# Nanobody interface review: Flavobacteriaceae Arm DNA-binding domain-containing protein

Target sequence: MTSNAKIVLRKKPNKNGLYPLAIRISKNRHSNYHYIGHYIELEYWDEKNIRVRKSHPNAANLNNLLVKKLSEANKMLMDLQAEKTRFIIKSY

Starting nanobody, numbered sequentially like the target: EVQLQASGGGFVQPGGSLRLSCAASGATSNTYRAGWFRQAPGKEREFVSAIRVSGGTKHYYADSVKGRFTISRDNSKNTVYLQMNSLRAEDTATYYCAWIDKNNSYGYYDYWGQGTQVTVSS

Modelled complex:
């Protein structure tokens, strides 16, 4: 079983032509998206470095928020893994 | 407070042209994107075009208007224009301009004008 969290920009814009930032959580080839409530133009997304480009007027604040949300998602995944391990041990 | 004044609407035959203007006044130093939206009776507002007004220039168009509409700005002031060519009956709507403050990343426009009517009819 493989579980991953990743910062993404969703490629479908809202009705104002702006693209939502999200955390993608993947498990067993299924993905769910947790939206952080912030949107950018597509050209401000640095896909290679997985960040909002410095040229964006709010880049520093957005990137700080993205790192925080990714850390929260990773903690959730770690907690779930620990719970599965405890359950397996107790069943023996 | 930013105030937006849209103008330039009117009546035009199919295939005709109109030029809309959106003049912004007030504390506009923090705006970075201006856009045009339209709403026909009984329909939801739809995105038409946008231009980034700070940091370099980028133009955005809805598919339905690409090649017919051109957004531009006056470099010396806070005014954006929408040149509408090859107008069709389906372009009939109230056209609204709107601006985004640079501190807004919540996916909506902060300031809206009152709208100007465009009617394309034989």
């Amino acid at each position: 079983m493989t579980s991953n969290a990743k910062i993404v920009l969703r490629k479908k814009p809202n009705k104002n032509g702006l693209y939502p930032l999200a955390i993608r959580i993947s498990k067993n080839r299924h993905s769910n998206y947790h939206y952080i409530g912030h949107y950018i133009e597509l050209e401000y997304w640095d896909e290679k470095n997985i960040r909002v480009r410095k040229s964006h007027p709010n880049a520093a604040n957005l990137n700080n928020l993205l790192v925080k949300k990714l850390s929260e998602a990773n903690k959730m995944l770690m907690d779930l893994q620990a719970e599965k391990t405890r359950f397996i041990i107790k069943s023996y | 407070e930013v105030q937006l004044q849209a103008s330039g609407g009117g009546f035009v035959q199919p295939g005709g042209s109109l030029r809309l203007s959106c003049a912004a006044s007030g504390a506009t130093s923090n705006t970075y994107r201006a856009g045009w939206f339209r709403q026909a009776p009984g329909k939801e507002r739809e995105f038409v075009s946008a231009i980034r007004v700070s940091g370099g220039t980028k133009h955005y168009y809805a598919d339905s208007v690409k090649g017919r509409f051109t957004i531009s700005r006056d470099n010396s002031k806070n005014t954006v224009y929408l040149q509408m060519n090859s107008l069709r009956a389906e372009d009939t709507a109230t056209y609204y301009c709107a601006w985004i403050d640079k501190n807004n990343s919540y996916g909506y426009y902060d300031y809206w004008g009152q709208g100007t009517q465009v009617t394309v009819s034989s």

All structures and outcomes here are computed predictions, unverified by experiment.

## The target's His38 and its two glutamates

For S105V, predicted binding is weakened relative to the starting design, which remains the working design. The binder's Ser105, in CDR3, hydrogen-bonds to the target's His38, pairs backbones with its Tyr39 and rests against its Leu62. With valine, the model cannot place the binder reliably. The missing hydroxyl is a likely cause, since valine's side chain cannot hydrogen-bond.

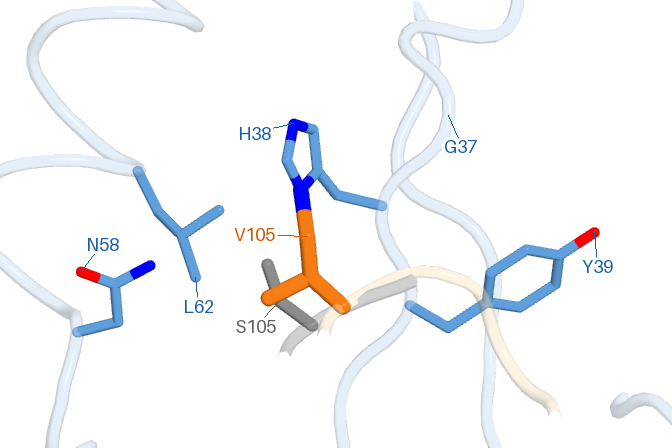
S105V is shown near the target's His38, Tyr39 and Leu62, with the old side chain gray, the new one orange and target residues blue. Here and below, any dashes link polar atoms that lie close in one sampled model; the text follows the consensus of the predictions, so the two can differ.

The Y32V+R33N+K58H form is predicted to perform far worse than the working design. In CDR1, Tyr32 hydrogen-bonds to the target's Glu41 and lies against its Pro57, while Arg33 makes a salt bridge with Glu41. Lys58 in CDR2 contacts the target's Glu43. No dependable pose emerges, perhaps because the swaps remove reach and positive charge beside both glutamates.

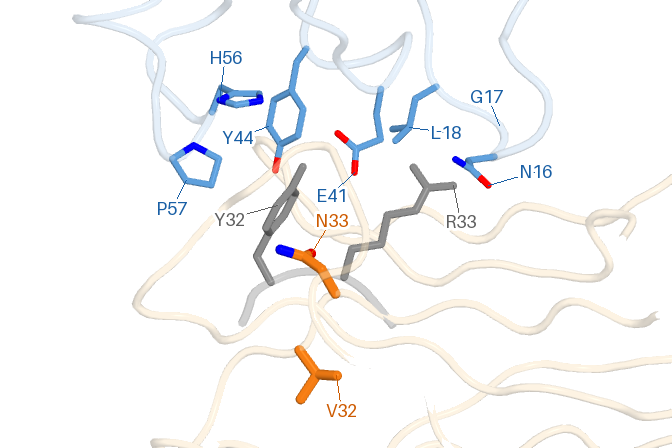
R33N and Y32V are laid onto the earlier pose near the target's Glu41, Tyr44 and Pro57.

The modelled effect of K58R+G107R on binding is a large reduction, and the docking becomes uncertain. The first swap keeps a positive charge by the target's Glu43. The second puts a bulky side chain on the binder's Gly107, whose backbone hydrogen-bonds to the target's Asn14 and Asn16. Crowding there is plausible, but this pair cannot establish it.

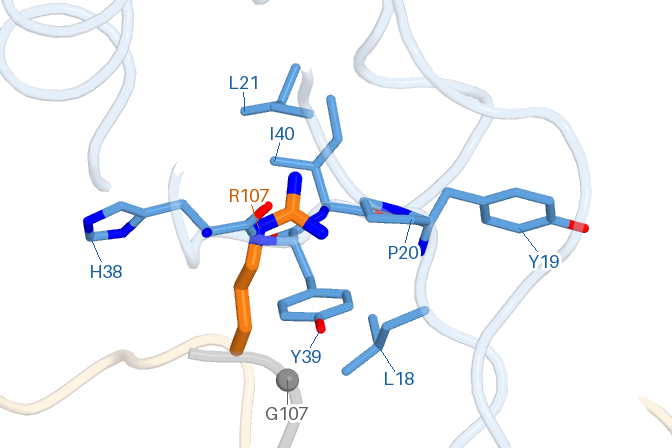
G107R is laid onto the earlier pose near the target's Leu18, His38 and Tyr39.

## Binder positions 58, 105 and 108

Swapping in K58M+S105T+Y108T is expected to make a far stronger binder, and this becomes the working design. Met58 still packs against the target's Glu43, so that contact needs no positive charge. Thr105 keeps serine's hydrogen bonds and Leu62 contact, and also reaches the target's Asn58. Thr108 grazes the target's Asn16, as tyrosine did, and now its Leu18 too. Elsewhere, the binder's Arg52 gains a hydrogen bond to the target's Tyr44.

Threonine branches like valine but keeps a hydroxyl, so it may add packing without sacrificing the polar bond. Still, no single swap can take the credit.

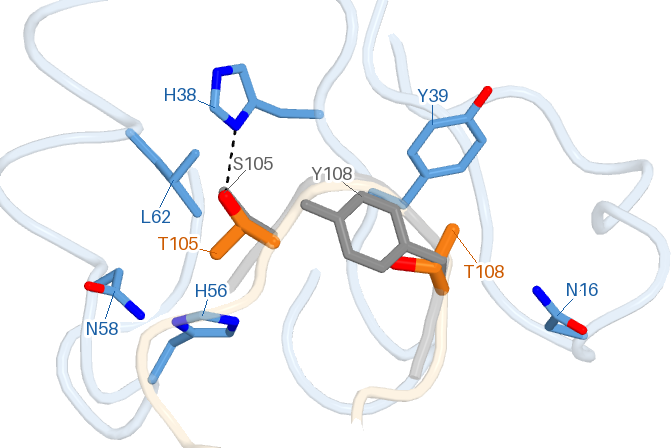
S105T and Y108T are shown with the target's Asn16, His38, Tyr39, Asn58 and Leu62.

In the model, T105P+T108S appears strongly unfavorable to binding, and the working design stays. No reliable pose is found. Proline lacks both the hydroxyl and the backbone NH of Thr105, which could undo the bonds to the target's His38 and Tyr39. The binder's Thr108 makes only glancing contact, making its swap the lesser suspect.

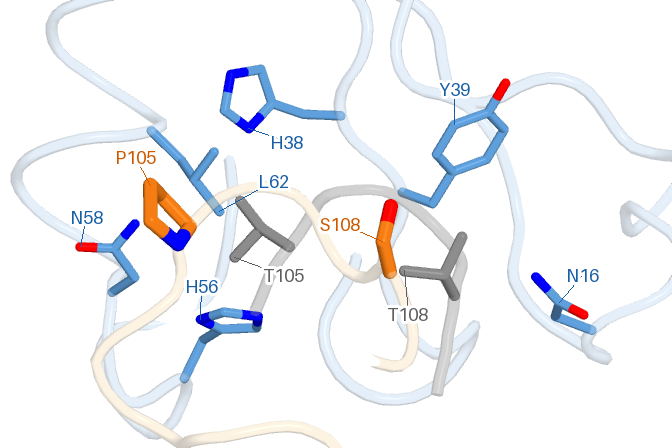
T105P and T108S are shown near the target's Asn16, His38 and Tyr39.

Next is M58L+T105I+T108I, predicted to bind far more loosely than the working design. The binder has no settled placement. Leucine keeps position 58 nonpolar beside the target's Glu43, while the isoleucines remove two hydroxyls. Losing the one bonded to the target's His38 would echo S105V, though any of the swaps could contribute.

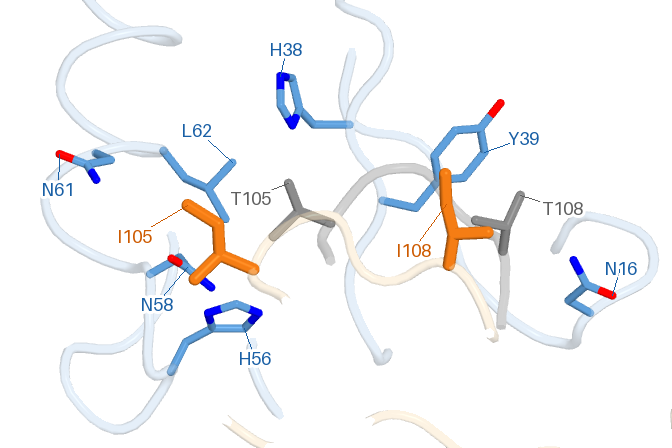
T105I and T108I are laid onto the earlier pose near the target's Asn16, His38 and Leu62.

For R33K+M58R+T105Q, predicted binding is greatly weakened, with no trustworthy pose. Lysine keeps the charge facing the target's Glu41 but loses arginine's forked bonding group, and Arg58 restores charge by its Glu43. Glutamine is polar, yet may be too long to bond to the target's His38 as threonine does. These effects cannot be separated.

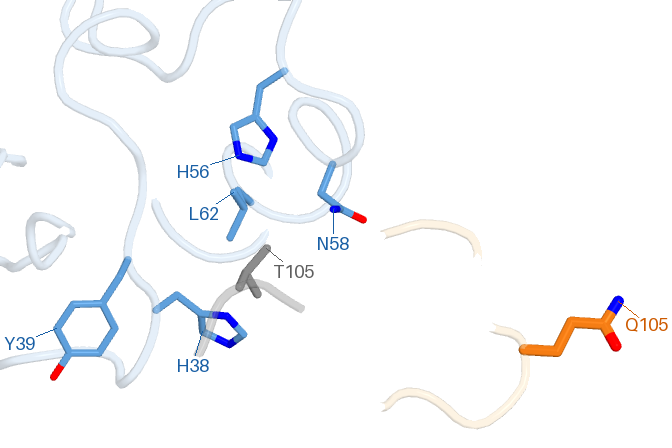
T105Q is laid onto the earlier pose near the target's His38, Tyr39 and Asn58.

## The target's Asn16 loop, Glu41 and Pro57

The Y109R form is modelled as performing far worse than the working design. Tyr109 in CDR3 packs against the target's Asn16, and with arginine the complex is no longer well defined. A flat ring probably suits this loop better than a flexible positive side chain, especially with the target's Lys15 next door.

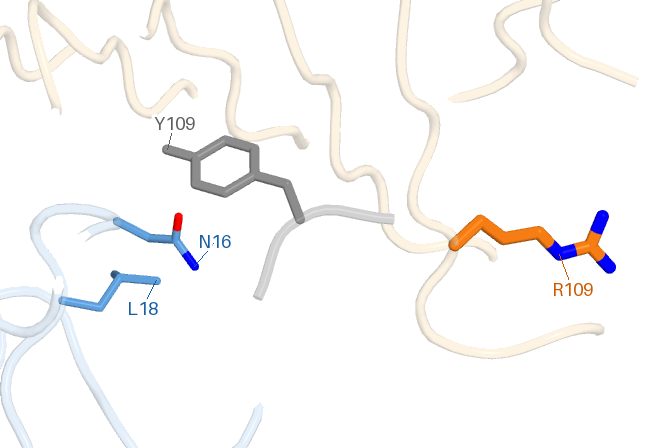
Y109R is laid onto the earlier pose near the target's Asn16 and Leu18.

The computed effect of Y32N+T105V on binding is a steep reduction. In the working design, the binder's Tyr32 packs on the target's Pro57, which the shorter asparagine may not reach. Valine nearly matches Thr105 in shape but cannot supply its side-chain bond to the target's His38. The model finds no convincing arrangement for this variant.

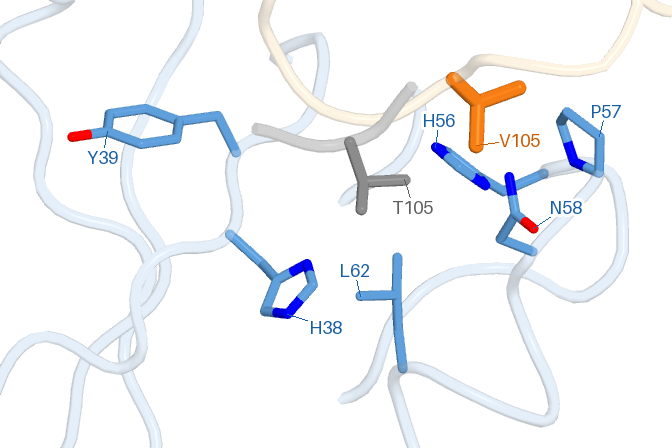
T105V is laid onto the earlier pose near the target's His38, Tyr39 and Leu62.

Swapping in R33Y is expected to leave a far weaker binder, with an uncertain pose. Arg33 both packs against the target's Glu41 and forms a salt bridge with it. Tyrosine offers bulk but no charge, so this lone swap suggests that the ion pair matters.

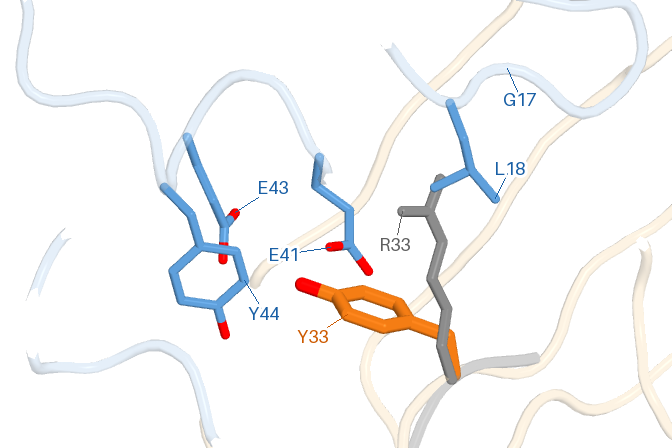
R33Y is laid onto the earlier pose near the target's Leu18, Glu41 and Glu43.

On its own, Y32N appears unfavorable to predicted binding, so the working design stands. The binder still docks, but Asn32 has no lasting target contact where tyrosine met Pro57. The binder's Arg52 gives up its hydrogen bond to the target's Tyr44 and gains packing and a salt bridge with its Glu41. The binder's Ile100 also settles against the target's Leu18. These gains apparently do not compensate. The drop is milder than with Y32N+T105V, suggesting that valine does additional harm.

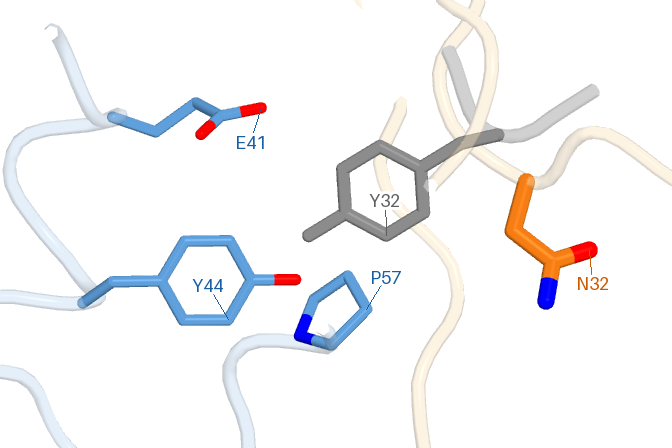
Y32N is shown with the target's Glu41, Tyr44 and Pro57.

Now K102R+T105R+T108L is evaluated, and the result is a far looser binder in the model. Lys102 in CDR3 packs on the target's Pro57 and bonds to its Asn58 through the backbone, roles arginine could in principle keep. Arginine at 105 seems harder to fit by the target's His38, while leucine enlarges a marginal contact at 108. Without a reliable pose, the cause stays open.

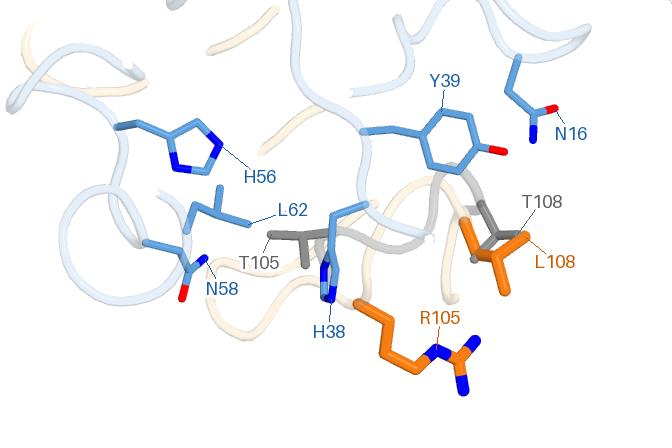
T105R and T108L are laid onto the earlier pose near the target's Asn16, His38 and Asn58.

For G107P+T108S+Y109F, predicted binding is sharply weakened and the binder's placement is unresolved. Proline restricts the backbone and removes its NH just where Gly107 bonds to the target's Asn14 and Asn16. That looks more disruptive than shortening Thr108 or removing Tyr109's hydroxyl, but none is tested separately.

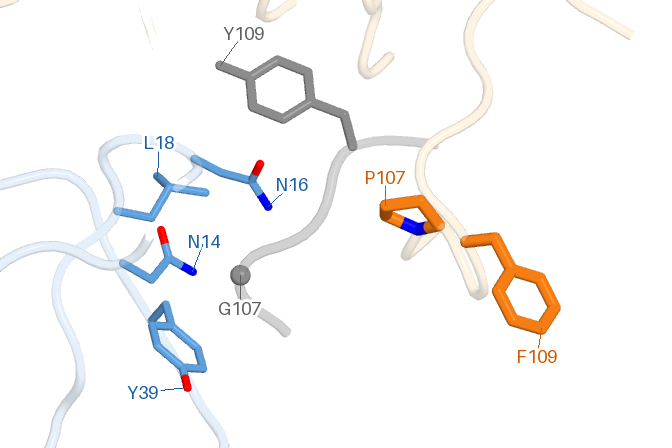
G107P and Y109F are laid onto the earlier pose near the target's Asn14, Asn16 and Leu18.

The Y32M+R33P+Y109F form is predicted to fare far worse than the working design, again without a credible pose. It removes the ring facing the target's Pro57 and the charge facing its Glu41, consistent with the single swaps at those positions. Proline may also distort CDR1. Whether the binder's Phe109 is tolerated remains unknown.

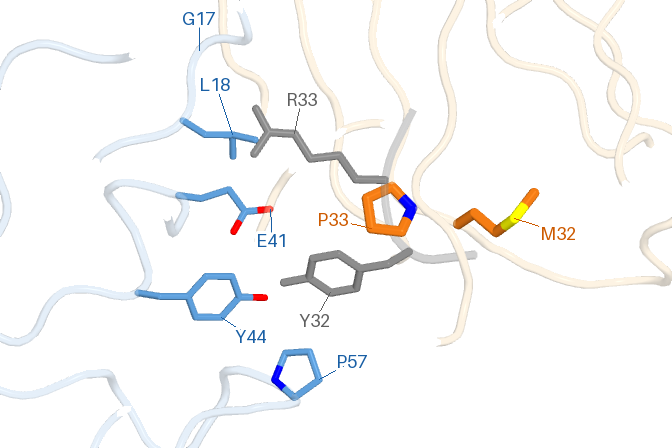
R33P and Y32M are laid onto the earlier pose near the target's Glu41, Tyr44 and Pro57.

## Around the target's His38, Leu18 and Asn14

The predicted effect of A34M+Y106F on binding is an improvement, and both swaps enter the working design. Phe106 in CDR3 packs on the target's His38 as tyrosine did, so the hydroxyl seems dispensable. Position 34 in CDR1 has no sustained target contact before or after, so any effect there is probably indirect. The binder's Arg33 gains a hydrogen bond to the backbone of the target's Asn16, and the backbone of its Ser54 gains one to the target's Tyr44. Its Lys102 stops packing on the target's Pro57. Neither swap can be credited alone.

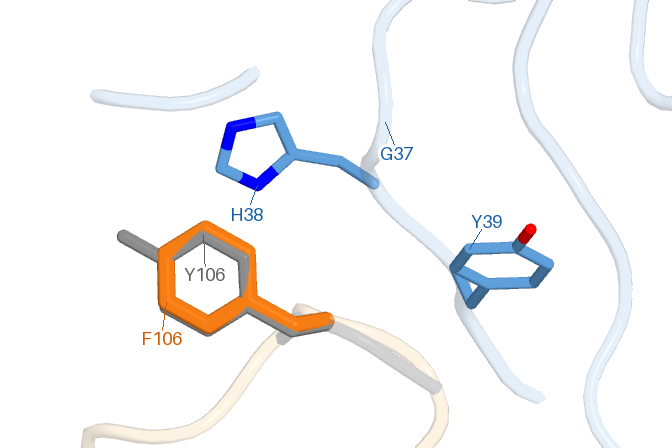
Y106F is shown with the target's Gly37, His38 and Tyr39.

Swapping in I100L is expected to give a stronger binder, and it is carried forward. Both side chains at this CDR3 position only brush the target's Leu18. The binder's Glu44 loses a salt bridge to the target's Lys15, its Arg45 comes close to that same positive charge, and its Ser54 loses the bond to the target's Tyr44. These contacts do not explain the gain.

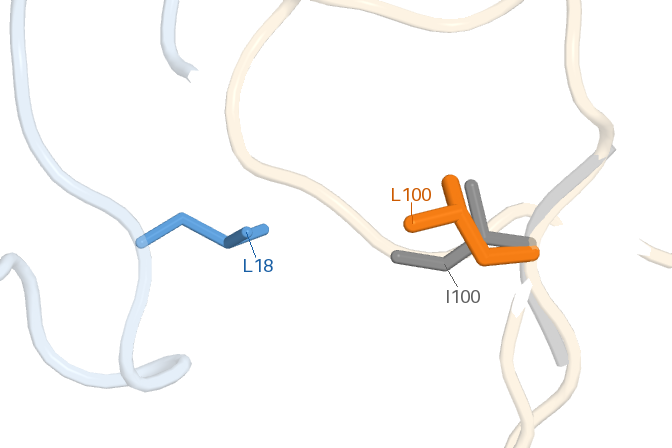
I100L is shown beside the target's Leu18.

In the model, R52K+G107L seems strongly unfavorable to binding, and no stable pose is found. Arg52 in CDR2 forms a salt bridge with the target's Glu43 while bonding to and packing on its Tyr44, a combination lysine may struggle to reproduce. Leucine adds bulk where the binder's Gly107 approaches the target's Asn14 and Asn16. Either swap could be responsible.

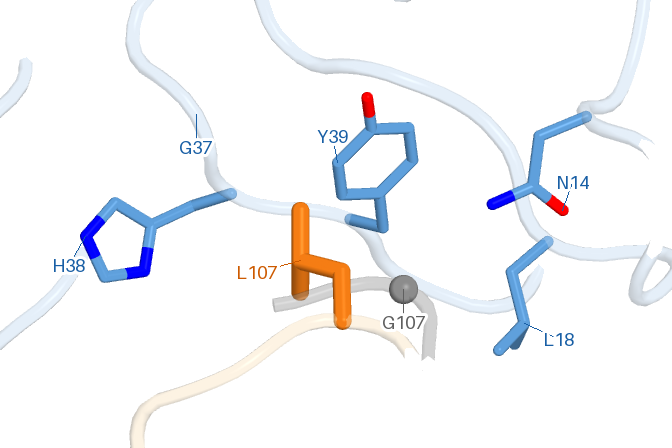
G107L is laid onto the earlier pose near the target's Asn14, Leu18 and Tyr39.

Here G107R is evaluated alone, and it is predicted to bind far more loosely than the working design. Glycine's backbone bonds to the target's Asn14 and Asn16 give way to an uncertain pose. Together with the proline and leucine variants, this suggests that the position needs glycine's small size or backbone freedom.

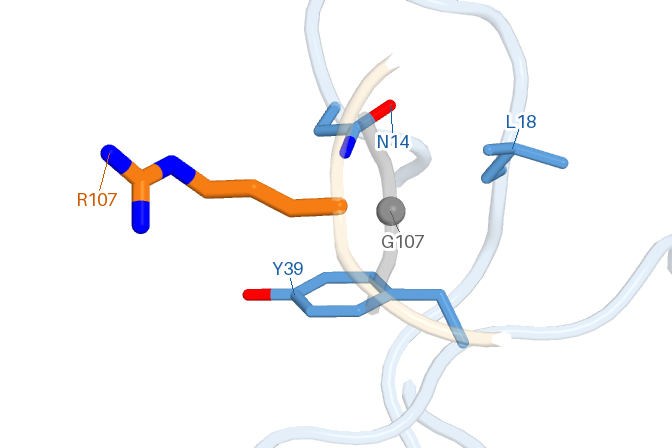
G107R is shown near the target's Asn14, Leu18 and Tyr39.

## What the target wants from a binder

The best design carries A34M+K58M+I100L+S105T+Y106F+Y108T. It is predicted to bind far better than the start, with a confidently modelled interface.

Its sequence: EVQLQASGGGFVQPGGSLRLSCAASGATSNTYRMGWFRQAPGKEREFVSAIRVSGGTMHYYADSVKGRFTISRDNSKNTVYLQMNSLRAEDTATYYCAWLDKNNTFGTYDYWGQGTQVTVSS

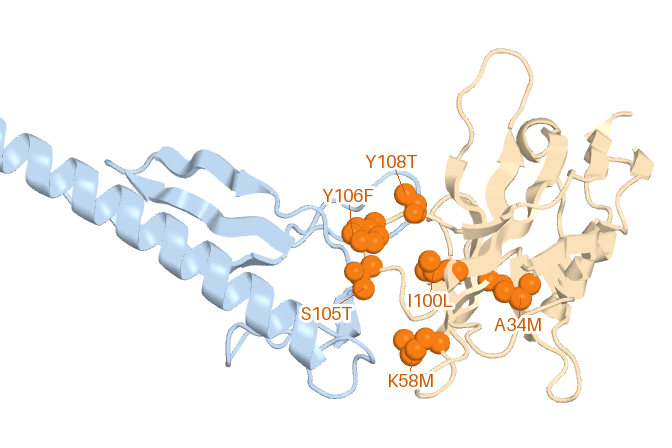
The final complex shows the target in pale blue and the binder in pale orange, with side chains that differ from the start as orange spheres.

In CDR3, the predictions favor a small hydroxyl side chain at 105, bonding to the target's His38 while the backbone pairs with its Tyr39. They also favor a ring at 106 against His38, with glycine at 107 and tyrosine at 109 against the target's Asn14–Asn16 loop. Leucine is preferred to isoleucine at 100, for unclear reasons.

At the target's acidic patch, they favor the binder's Arg33 paired with Glu41, and its Tyr32 spanning Glu41 and Pro57. The binder's Arg52 and Tyr60 engage Glu43, though Arg52 is never swapped alone and Tyr60 is untested. Met34, Met58, Thr105, Phe106 and Thr108 are supported only in their combinations.

The predictions argue against replacing the binder's Gly107, removing the hydroxyl or adding length at 105, neutralizing Arg33, shrinking Tyr32, or trading the ring at 109 for a positive charge.